Researcher: The target is a HAD family acid phosphatase from Bacillales, possibly just one domain of it: KNKRKHKYASALDLEETVLDNSPYQGYASRHNKSFPEGWHEWVQAAKAKPVYGAKEFLKYADKKGVDIYYISERDKEKDLKATHKNLKQQGIPEAKKSHILLKGKDDKSKESGRQIVQKDHKLVMLFGDHLLDCT

The starting design is a 76-residue minibinder: MADDLILFYAEFSDGRRVYFAYDPDDDLFFLNLPFVETSVLRQVLDALIGGNPEEAYELLERELEAARRRRRRRRR

Structure prediction before any mutation:
Amino acid sequence: KNKRKHKYASALDLEETVLDNSPYQGYASRHNKSFPEGWHEWVQAAKAKPVYGAKEFLKYADKKGVDIYYISERDKEKDLKATHKNLKQQGIPEAKKSHILLKGKDDKSKESGRQIVQKDHKLVMLFGDHLLDCT
Amino acid sequence: MADDLILFYAEFSDGRRVYFAYDPDDDLFFLNLPFVETSVLRQVLDALIGGNPEEAYELLERELEAARRRRRRRRR
Repeated sequence: KNKRKHKYASALDLEETVLDNSPYQGYASRHNKSFPEGWHEWVQAAKAKPVYGAKEFLKYADKKGVDIYYISERDKEKDLKATHKNLKQQGIPEAKKSHILLKGKDDKSKESGRQIVQKDHKLVMLFGDHLLDCT
Repeated sequence: MADDLILFYAEFSDGRRVYFAYDPDDDLFFLNLPFVETSVLRQVLDALIGGNPEEAYELLERELEAARRRRRRRRR
């Protein structure tokens, strides 16, 4: 197929796909807390480490000219700044705010993160539990 | 009734799920593959941006089958 000059894209869930939130899970378990207790504070700390292998793959995709987007149910209004900081501090490529697609409280659109990316890209890989959330 | 998405699915005893599916209408791979070697994912990406989704599918299928064999040998 003759390719136009449009960029390919890959999109990934943040939680347990790019960022490892196991310290929060351990904290919650030890203190008999359940999500979302303590979650905002964990996110604000910006201390999540990358999931094993994720950064290496993402750096490769970035080098190949693929646009990379990060999708999460994190609160856009409250958590975007800390999420951006966390990704930048961990060296995650293409971690600018326009590539971090969080859940906004007053979202007027029913567009998913997938649909947002597909408007301007050929999306080739979608990482996360997207198929199993069709209910 | 054919959702003709090709789905491989496995759950591990620790609750982790591994799957992939391919949507031929969008040429889109859905991946939940925490154990796939990074080198295989690079090859999958190369195949997809090169316009070869069949190659990407074959690479993923082989890696997942190989991973299953490695686990069976460890349980000896």

How does it sit on the target?

Modeller: All structures and effects here come from comparing computed models, not from measurements. The binder's third strand pairs with the target through backbone hydrogen bonds from Phe29 and Leu31 to target Val124, Leu126 and Gly128. Its first helix lays Leu41 and Leu45 on a hydrophobic surface around target Phe57. Binder aspartates form salt bridges with target Arg114, Lys122 and Lys64.

Researcher: Call the best design so far the parent. The first step changes binder asparagine 32 to leucine and threonine 38 to phenylalanine. Stronger or weaker?

Modeller: Far weaker, as predicted, so the parent stays. Asn32 lay against target Gly128, and Thr38 against Glu56 and Phe57. The variant has no reliable placement on the target, and neither substitution can be blamed separately.

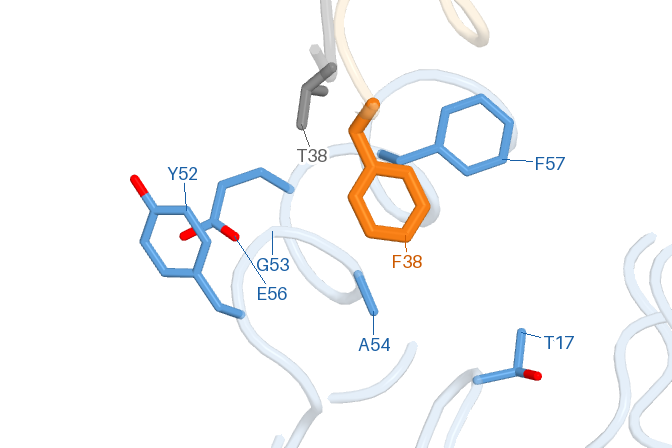
Threonine 38 to phenylalanine, with the old side chain gray, the new one orange, and target residues including Glu56 and Phe57 blue. In every panel, a dashed line is a polar contact in that particular model; the text follows the consensus of the predictions, so the two can differ.

Researcher: Does valine 44 to tyrosine with leucine 45 to glutamine bind better or worse than the parent?

Modeller: Far worse in the prediction. Val44 only grazed target Met125, but Leu45 nestled among Phe57, Tyr60, Ala61, Val66 and Met125. A polar amide plausibly suits that greasy site poorly, though the tyrosine may contribute and the variant's pose is uncertain.

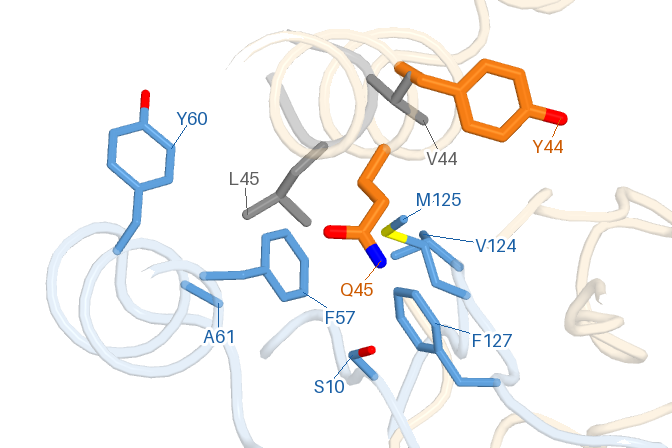
Valine 44 to tyrosine and leucine 45 to glutamine, laid onto the parent's pose near target Phe57, Tyr60 and Met125.

Researcher: Does arginine 42 to leucine with valine 44 to tryptophan make it stick better?

Modeller: No, predicted binding drops sharply. Leu42 keeps arginine's contact with target Tyr60 and adds Phe57, while Trp44 reaches Phe57, Met125 and Phe127. However, binder Phe29 loses its backbone bond to Val124, Leu28 leaves Met125, and Tyr19 loses its hydrogen bond to Asp129. The bulky indole may lever the strands apart, although its effect isn't isolated.

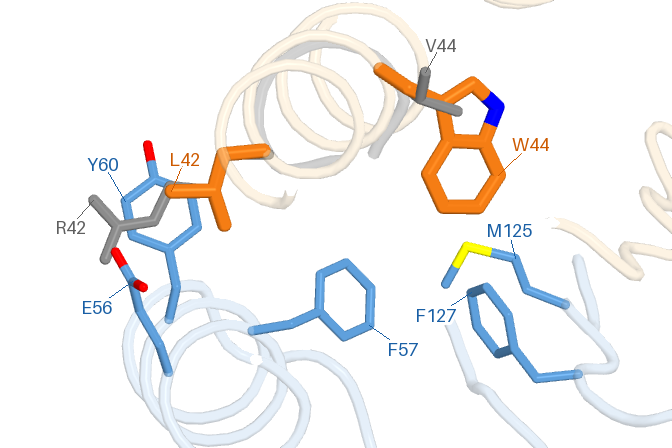
Arginine 42 to leucine and valine 44 to tryptophan, with target Phe57, Tyr60, Met125 and Phe127.

Researcher: And arginine 42 to methionine alone: stronger or weaker?

Modeller: Stronger in the model, and this becomes the parent. Arginine touched only target Tyr60, whereas methionine also lies against Glu56 and Phe57. A flexible, uncharged side chain seems to suit this helix position, though the gain could owe more to removing arginine than to the added contacts.

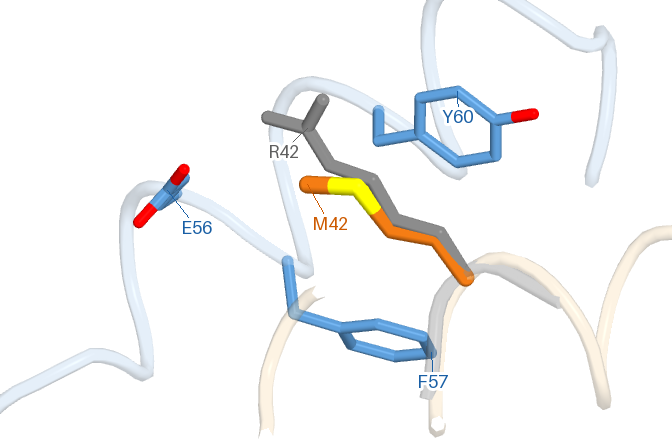
Arginine 42 to methionine, beside target Glu56, Phe57 and Tyr60.

Researcher: Suppose I order phenylalanine 30 to tyrosine. Better or worse?

Modeller: Neither; expected binding is about the same, so Phe30 stays. Both rings sit on the third strand against target Leu126, His130 and Leu131. Tyrosine trades packing on Arg114 for a hydrogen bond to it, and binder Met1 picks up target Cys134, with no net benefit.

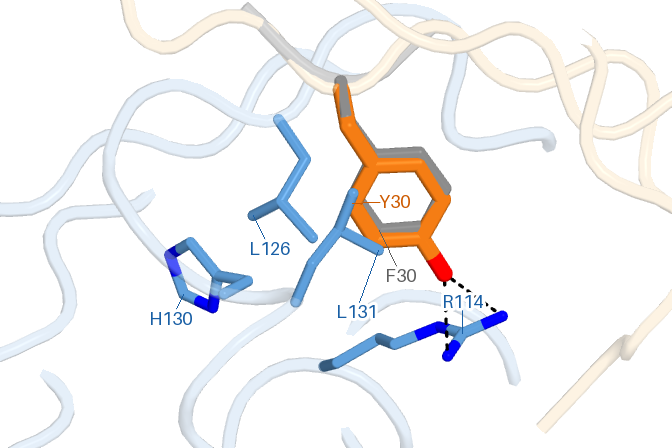
Phenylalanine 30 to tyrosine, among target Arg114, Leu126, His130 and Leu131.

Researcher: Does phenylalanine 29 to aspartate with leucine 45 to isoleucine improve binding?

Modeller: No, it is predicted to be far worse, with no dependable pose. This step alters both the strand pairing with target Val124 and Leu126 and the helix residue seated against Phe57 and Tyr60. Aspartate generally favors strands poorly, and isoleucine branches closer to the backbone than leucine, so either could be responsible.

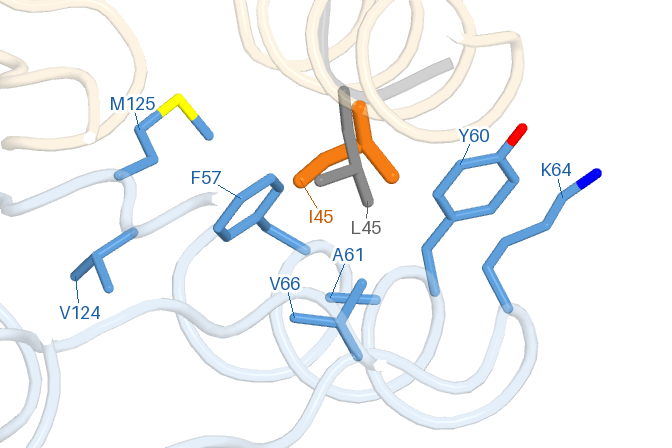
Leucine 45 to isoleucine, with target Phe57, Tyr60, Ala61, Val66 and Met125.

Researcher: Which word fits threonine 38 to proline with leucine 48 to methionine, stronger or weaker?

Modeller: Stronger, by the prediction, and both substitutions join Met42 in the parent. Position 38 shifts from target Glu56 and Phe57 to Gly53 and Glu56. Met48 keeps leucine's contact with Val124 but gives up Met125. Proline's rigid ring may steady the early part of the helix, but the credit belongs to the pair.

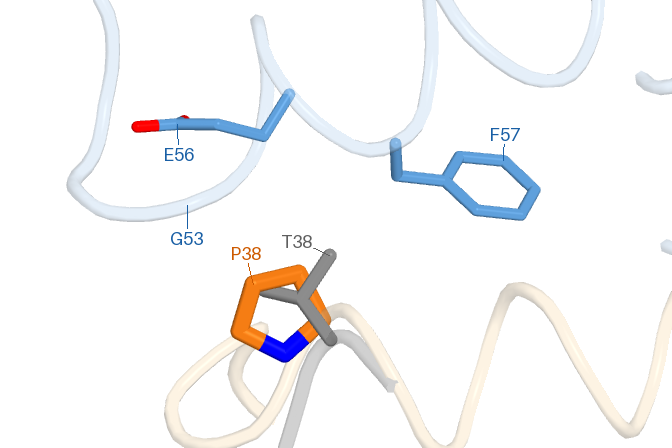
Threonine 38 to proline, near target Gly53, Glu56 and Phe57.

Researcher: Would leucine 28 to alanine bind better or worse than that parent?

Modeller: Worse, as modelled. Leu28 on the third strand covers target Leu123, Val124 and Met125, while alanine reaches only Val124. Binder Asn32 gains a hydrogen bond to Asp129, but it, Asp27 and Phe30 each lose some packing. Leucine's length probably helps seat the strand.

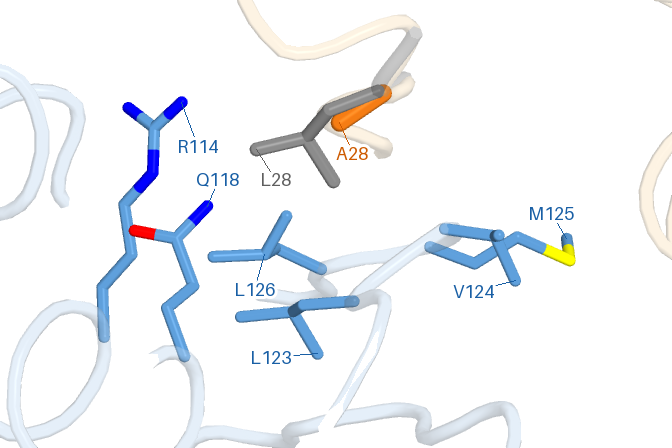
Leucine 28 to alanine, with target Leu123, Val124 and Met125.

Researcher: Does methionine 42 to glutamine help it stick?

Modeller: No, predicted binding stays roughly where it was, and Met42 is kept. Glutamine retains target Tyr60 but loses Glu56 and Phe57. Those contacts therefore look dispensable, which suggests that methionine's advantage over arginine lies in being neutral or smaller.

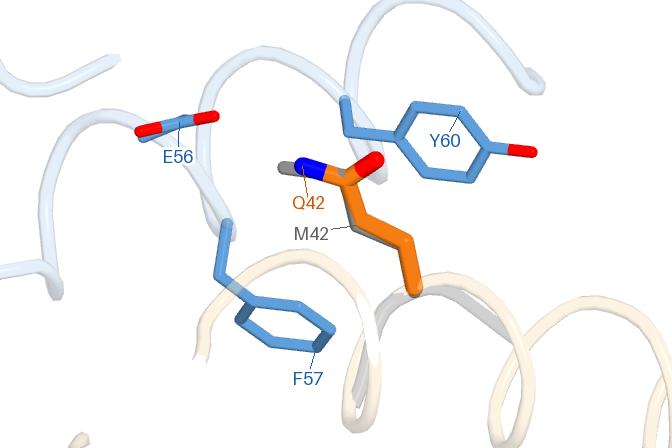
Methionine 42 to glutamine, beside target Glu56, Phe57 and Tyr60.

Researcher: Isoleucine 49 to tryptophan: stronger or weaker?

Modeller: Much weaker in the prediction. Tryptophan still touches target Tyr8 and Lys64 and adds Gly65 and Val66, but this helix residue's backbone hydrogen bond to Tyr8 disappears. Farther away, binder Asp23 loses its salt bridge to Arg114, and Asp26 its hydrogen bond to Gln118. Accommodating the large ring may shift the whole binder.

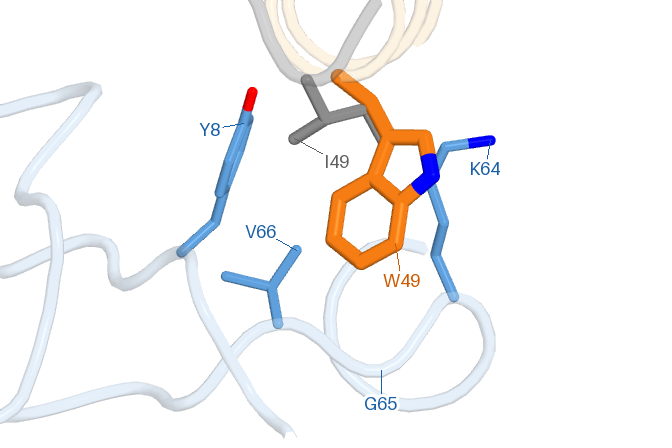
Isoleucine 49 to tryptophan, with target Tyr8, Lys64, Gly65 and Val66.

Researcher: Is aspartate 27 to threonine a better or worse one to order?

Modeller: Worse; computed binding drops. Asp27 on the third strand forms a salt bridge with target Lys122, whereas neutral threonine hydrogen-bonds to the backbone of Leu123. Binder Tyr19 also loses Asp129, and Asp23 its bridge to Arg114. The new bond apparently cannot repay those losses.

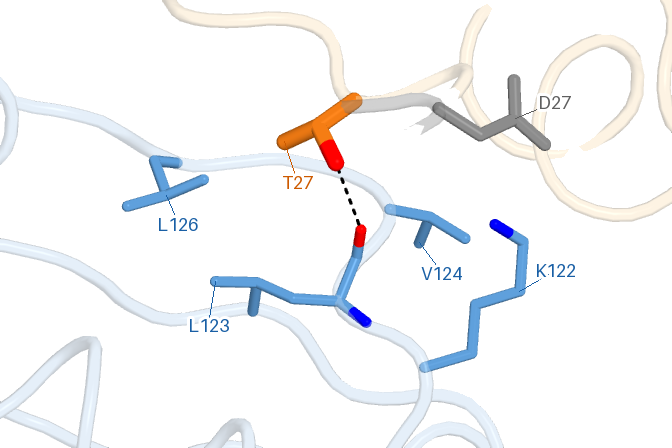
Aspartate 27 to threonine, near target Lys122 and Leu123.

Researcher: Does leucine 41 to phenylalanine tighten binding?

Modeller: No, modelled binding is about equal, so Leu41 remains. The ring keeps the helix's contacts with target Phe57 and Phe127 and adds Met125. There seems to be room for a larger hydrophobic group, but no reward for it.

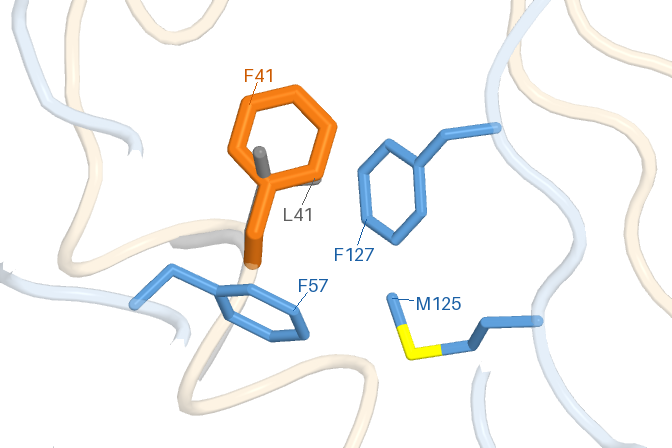
Leucine 41 to phenylalanine, among target Phe57, Met125 and Phe127.

Researcher: Is tyrosine 19 to tryptophan with leucine 41 to alanine stronger or weaker?

Modeller: Weaker, the model predicts. On the second strand, Trp19 still rests against target Asp129 and Leu131 but lacks tyrosine's hydrogen bond to Asp129. Ala41 keeps Phe57 but falls short of Phe127. Either loss could matter, and this step cannot separate them.

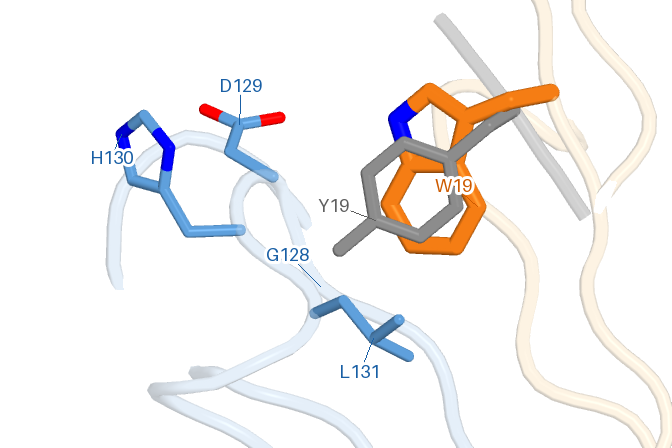
Tyrosine 19 to tryptophan, beside target Asp129, His130 and Leu131.

Researcher: Would phenylalanine 35 to glycine bind better or worse?

Modeller: Neither; the prediction is about the same, and the parent is unchanged. In the parent, this loop residue touches target Thr17, Gly53, Ala54, Phe57 and Phe127, while glycine makes no lasting contact. The contacts don't explain why removing the ring costs so little.

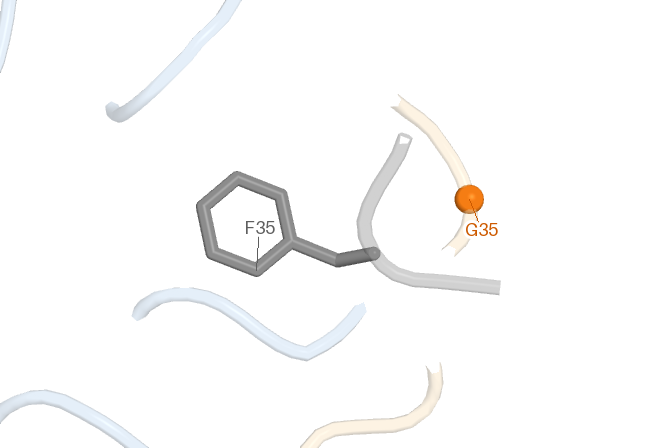
Phenylalanine 35 to glycine, with the parent laid onto the variant's pose.

Researcher: Does aspartate 27 to glutamate with methionine 42 to tyrosine make it stick better?

Modeller: No, expected binding gets worse. Glu27 preserves the salt bridge with target Lys122. Tyr42 keeps Phe57 and Tyr60 but loses Glu56, and binder Pro38 comes away from Gly53 and Glu56. The stiff ring may displace the helix, though the longer glutamate could also contribute.

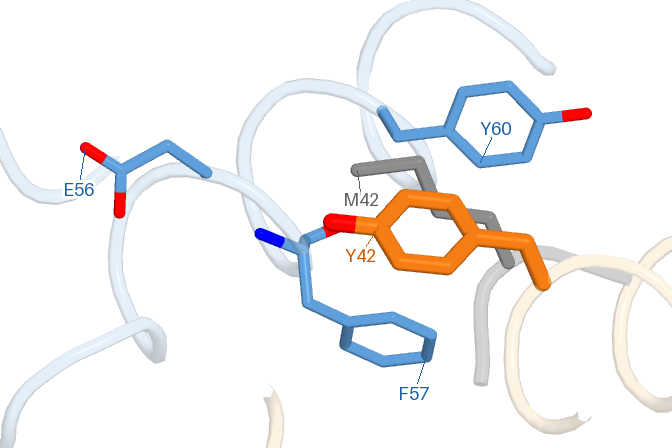
Methionine 42 to tyrosine, with target Glu56, Phe57 and Tyr60.

Researcher: Phenylalanine 29 to glutamate: stronger or weaker?

Modeller: Far weaker, as computed. The backbone bonds to target Val124 and Leu126 vanish, Glu29 finds no stable partner, and the binder sits differently. Although Phe29 meets the target through its backbone, its hydrophobic ring may hold the strand in shape for pairing.

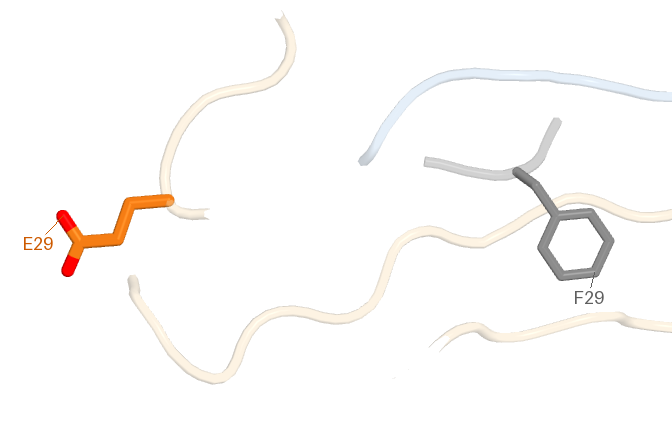
Phenylalanine 29 to glutamate, with the parent laid onto the variant's pose.

Researcher: Does leucine 41 to valine bind better or worse than the parent?

Modeller: Worse in the prediction. Valine still touches target Phe57 and Phe127, but binder Tyr19 loses Asp129 and Asn32 loses Gly128. Since phenylalanine is tolerated and the alanine-containing variant is worse, this position probably needs at least leucine's reach.

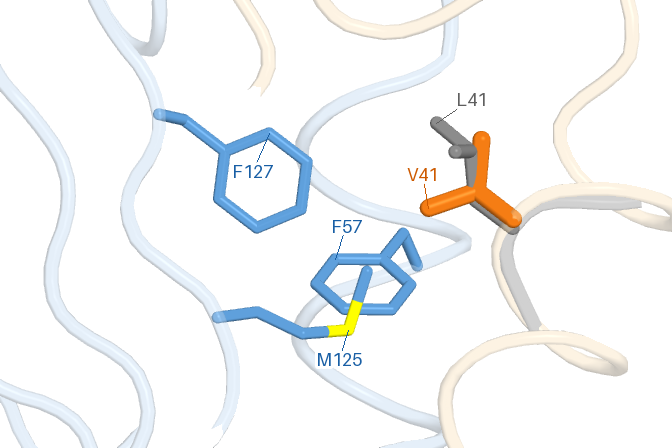
Leucine 41 to valine, among target Phe57, Met125 and Phe127.

Researcher: Which design comes out best overall?

Modeller: The one carrying arginine 42 to methionine, threonine 38 to proline and leucine 48 to methionine. Its predicted binding is far better than the starting design's, and its interface is modelled with confidence: MADDLILFYAEFSDGRRVYFAYDPDDDLFFLNLPFVEPSVLMQVLDAMIGGNPEEAYELLERELEAARRRRRRRRR

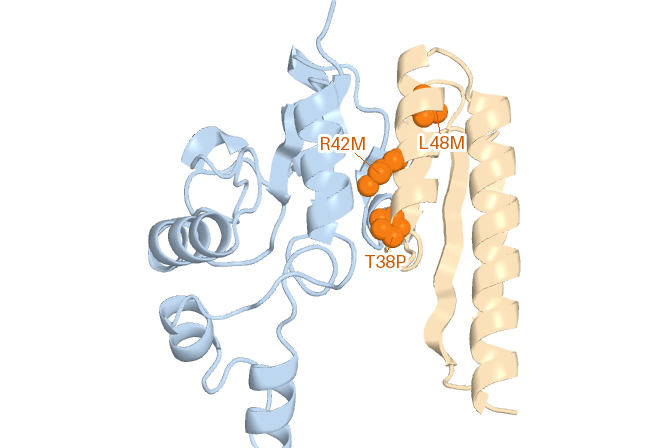
The final complex, with the target pale blue, the binder pale orange, and binder Pro38, Met42 and Met48 as orange spheres.

Researcher: So what does this target want from a binder?

Modeller: The predictions favor a strand paired with target Val124 through Gly128, with hydrophobic Leu28, Phe29 and Leu31 and either phenylalanine or tyrosine at 30. Around it, they favor keeping Asp27 opposite target Lys122, Asp23 and Asp26 near Arg114, and Tyr19 bonded to Asp129.

On the helix, they favor leucine or phenylalanine at 41, a flexible neutral residue such as methionine or glutamine at 42, and Pro38 together with Met48. The best design also retains Leu45 in the patch around target Phe57 and Ile49 against Tyr8, while the ring at loop position 35 appears optional.

They argue against an acidic residue at 29, threonine at 27, shorter side chains at 28 or 41, and tryptophan at 49. Large rings at 44 and replacements for Leu45 are suspect too, though seen only in paired substitutions. Extra local contacts bring no predicted benefit here when they come at the expense of strand pairing or the surrounding polar bonds.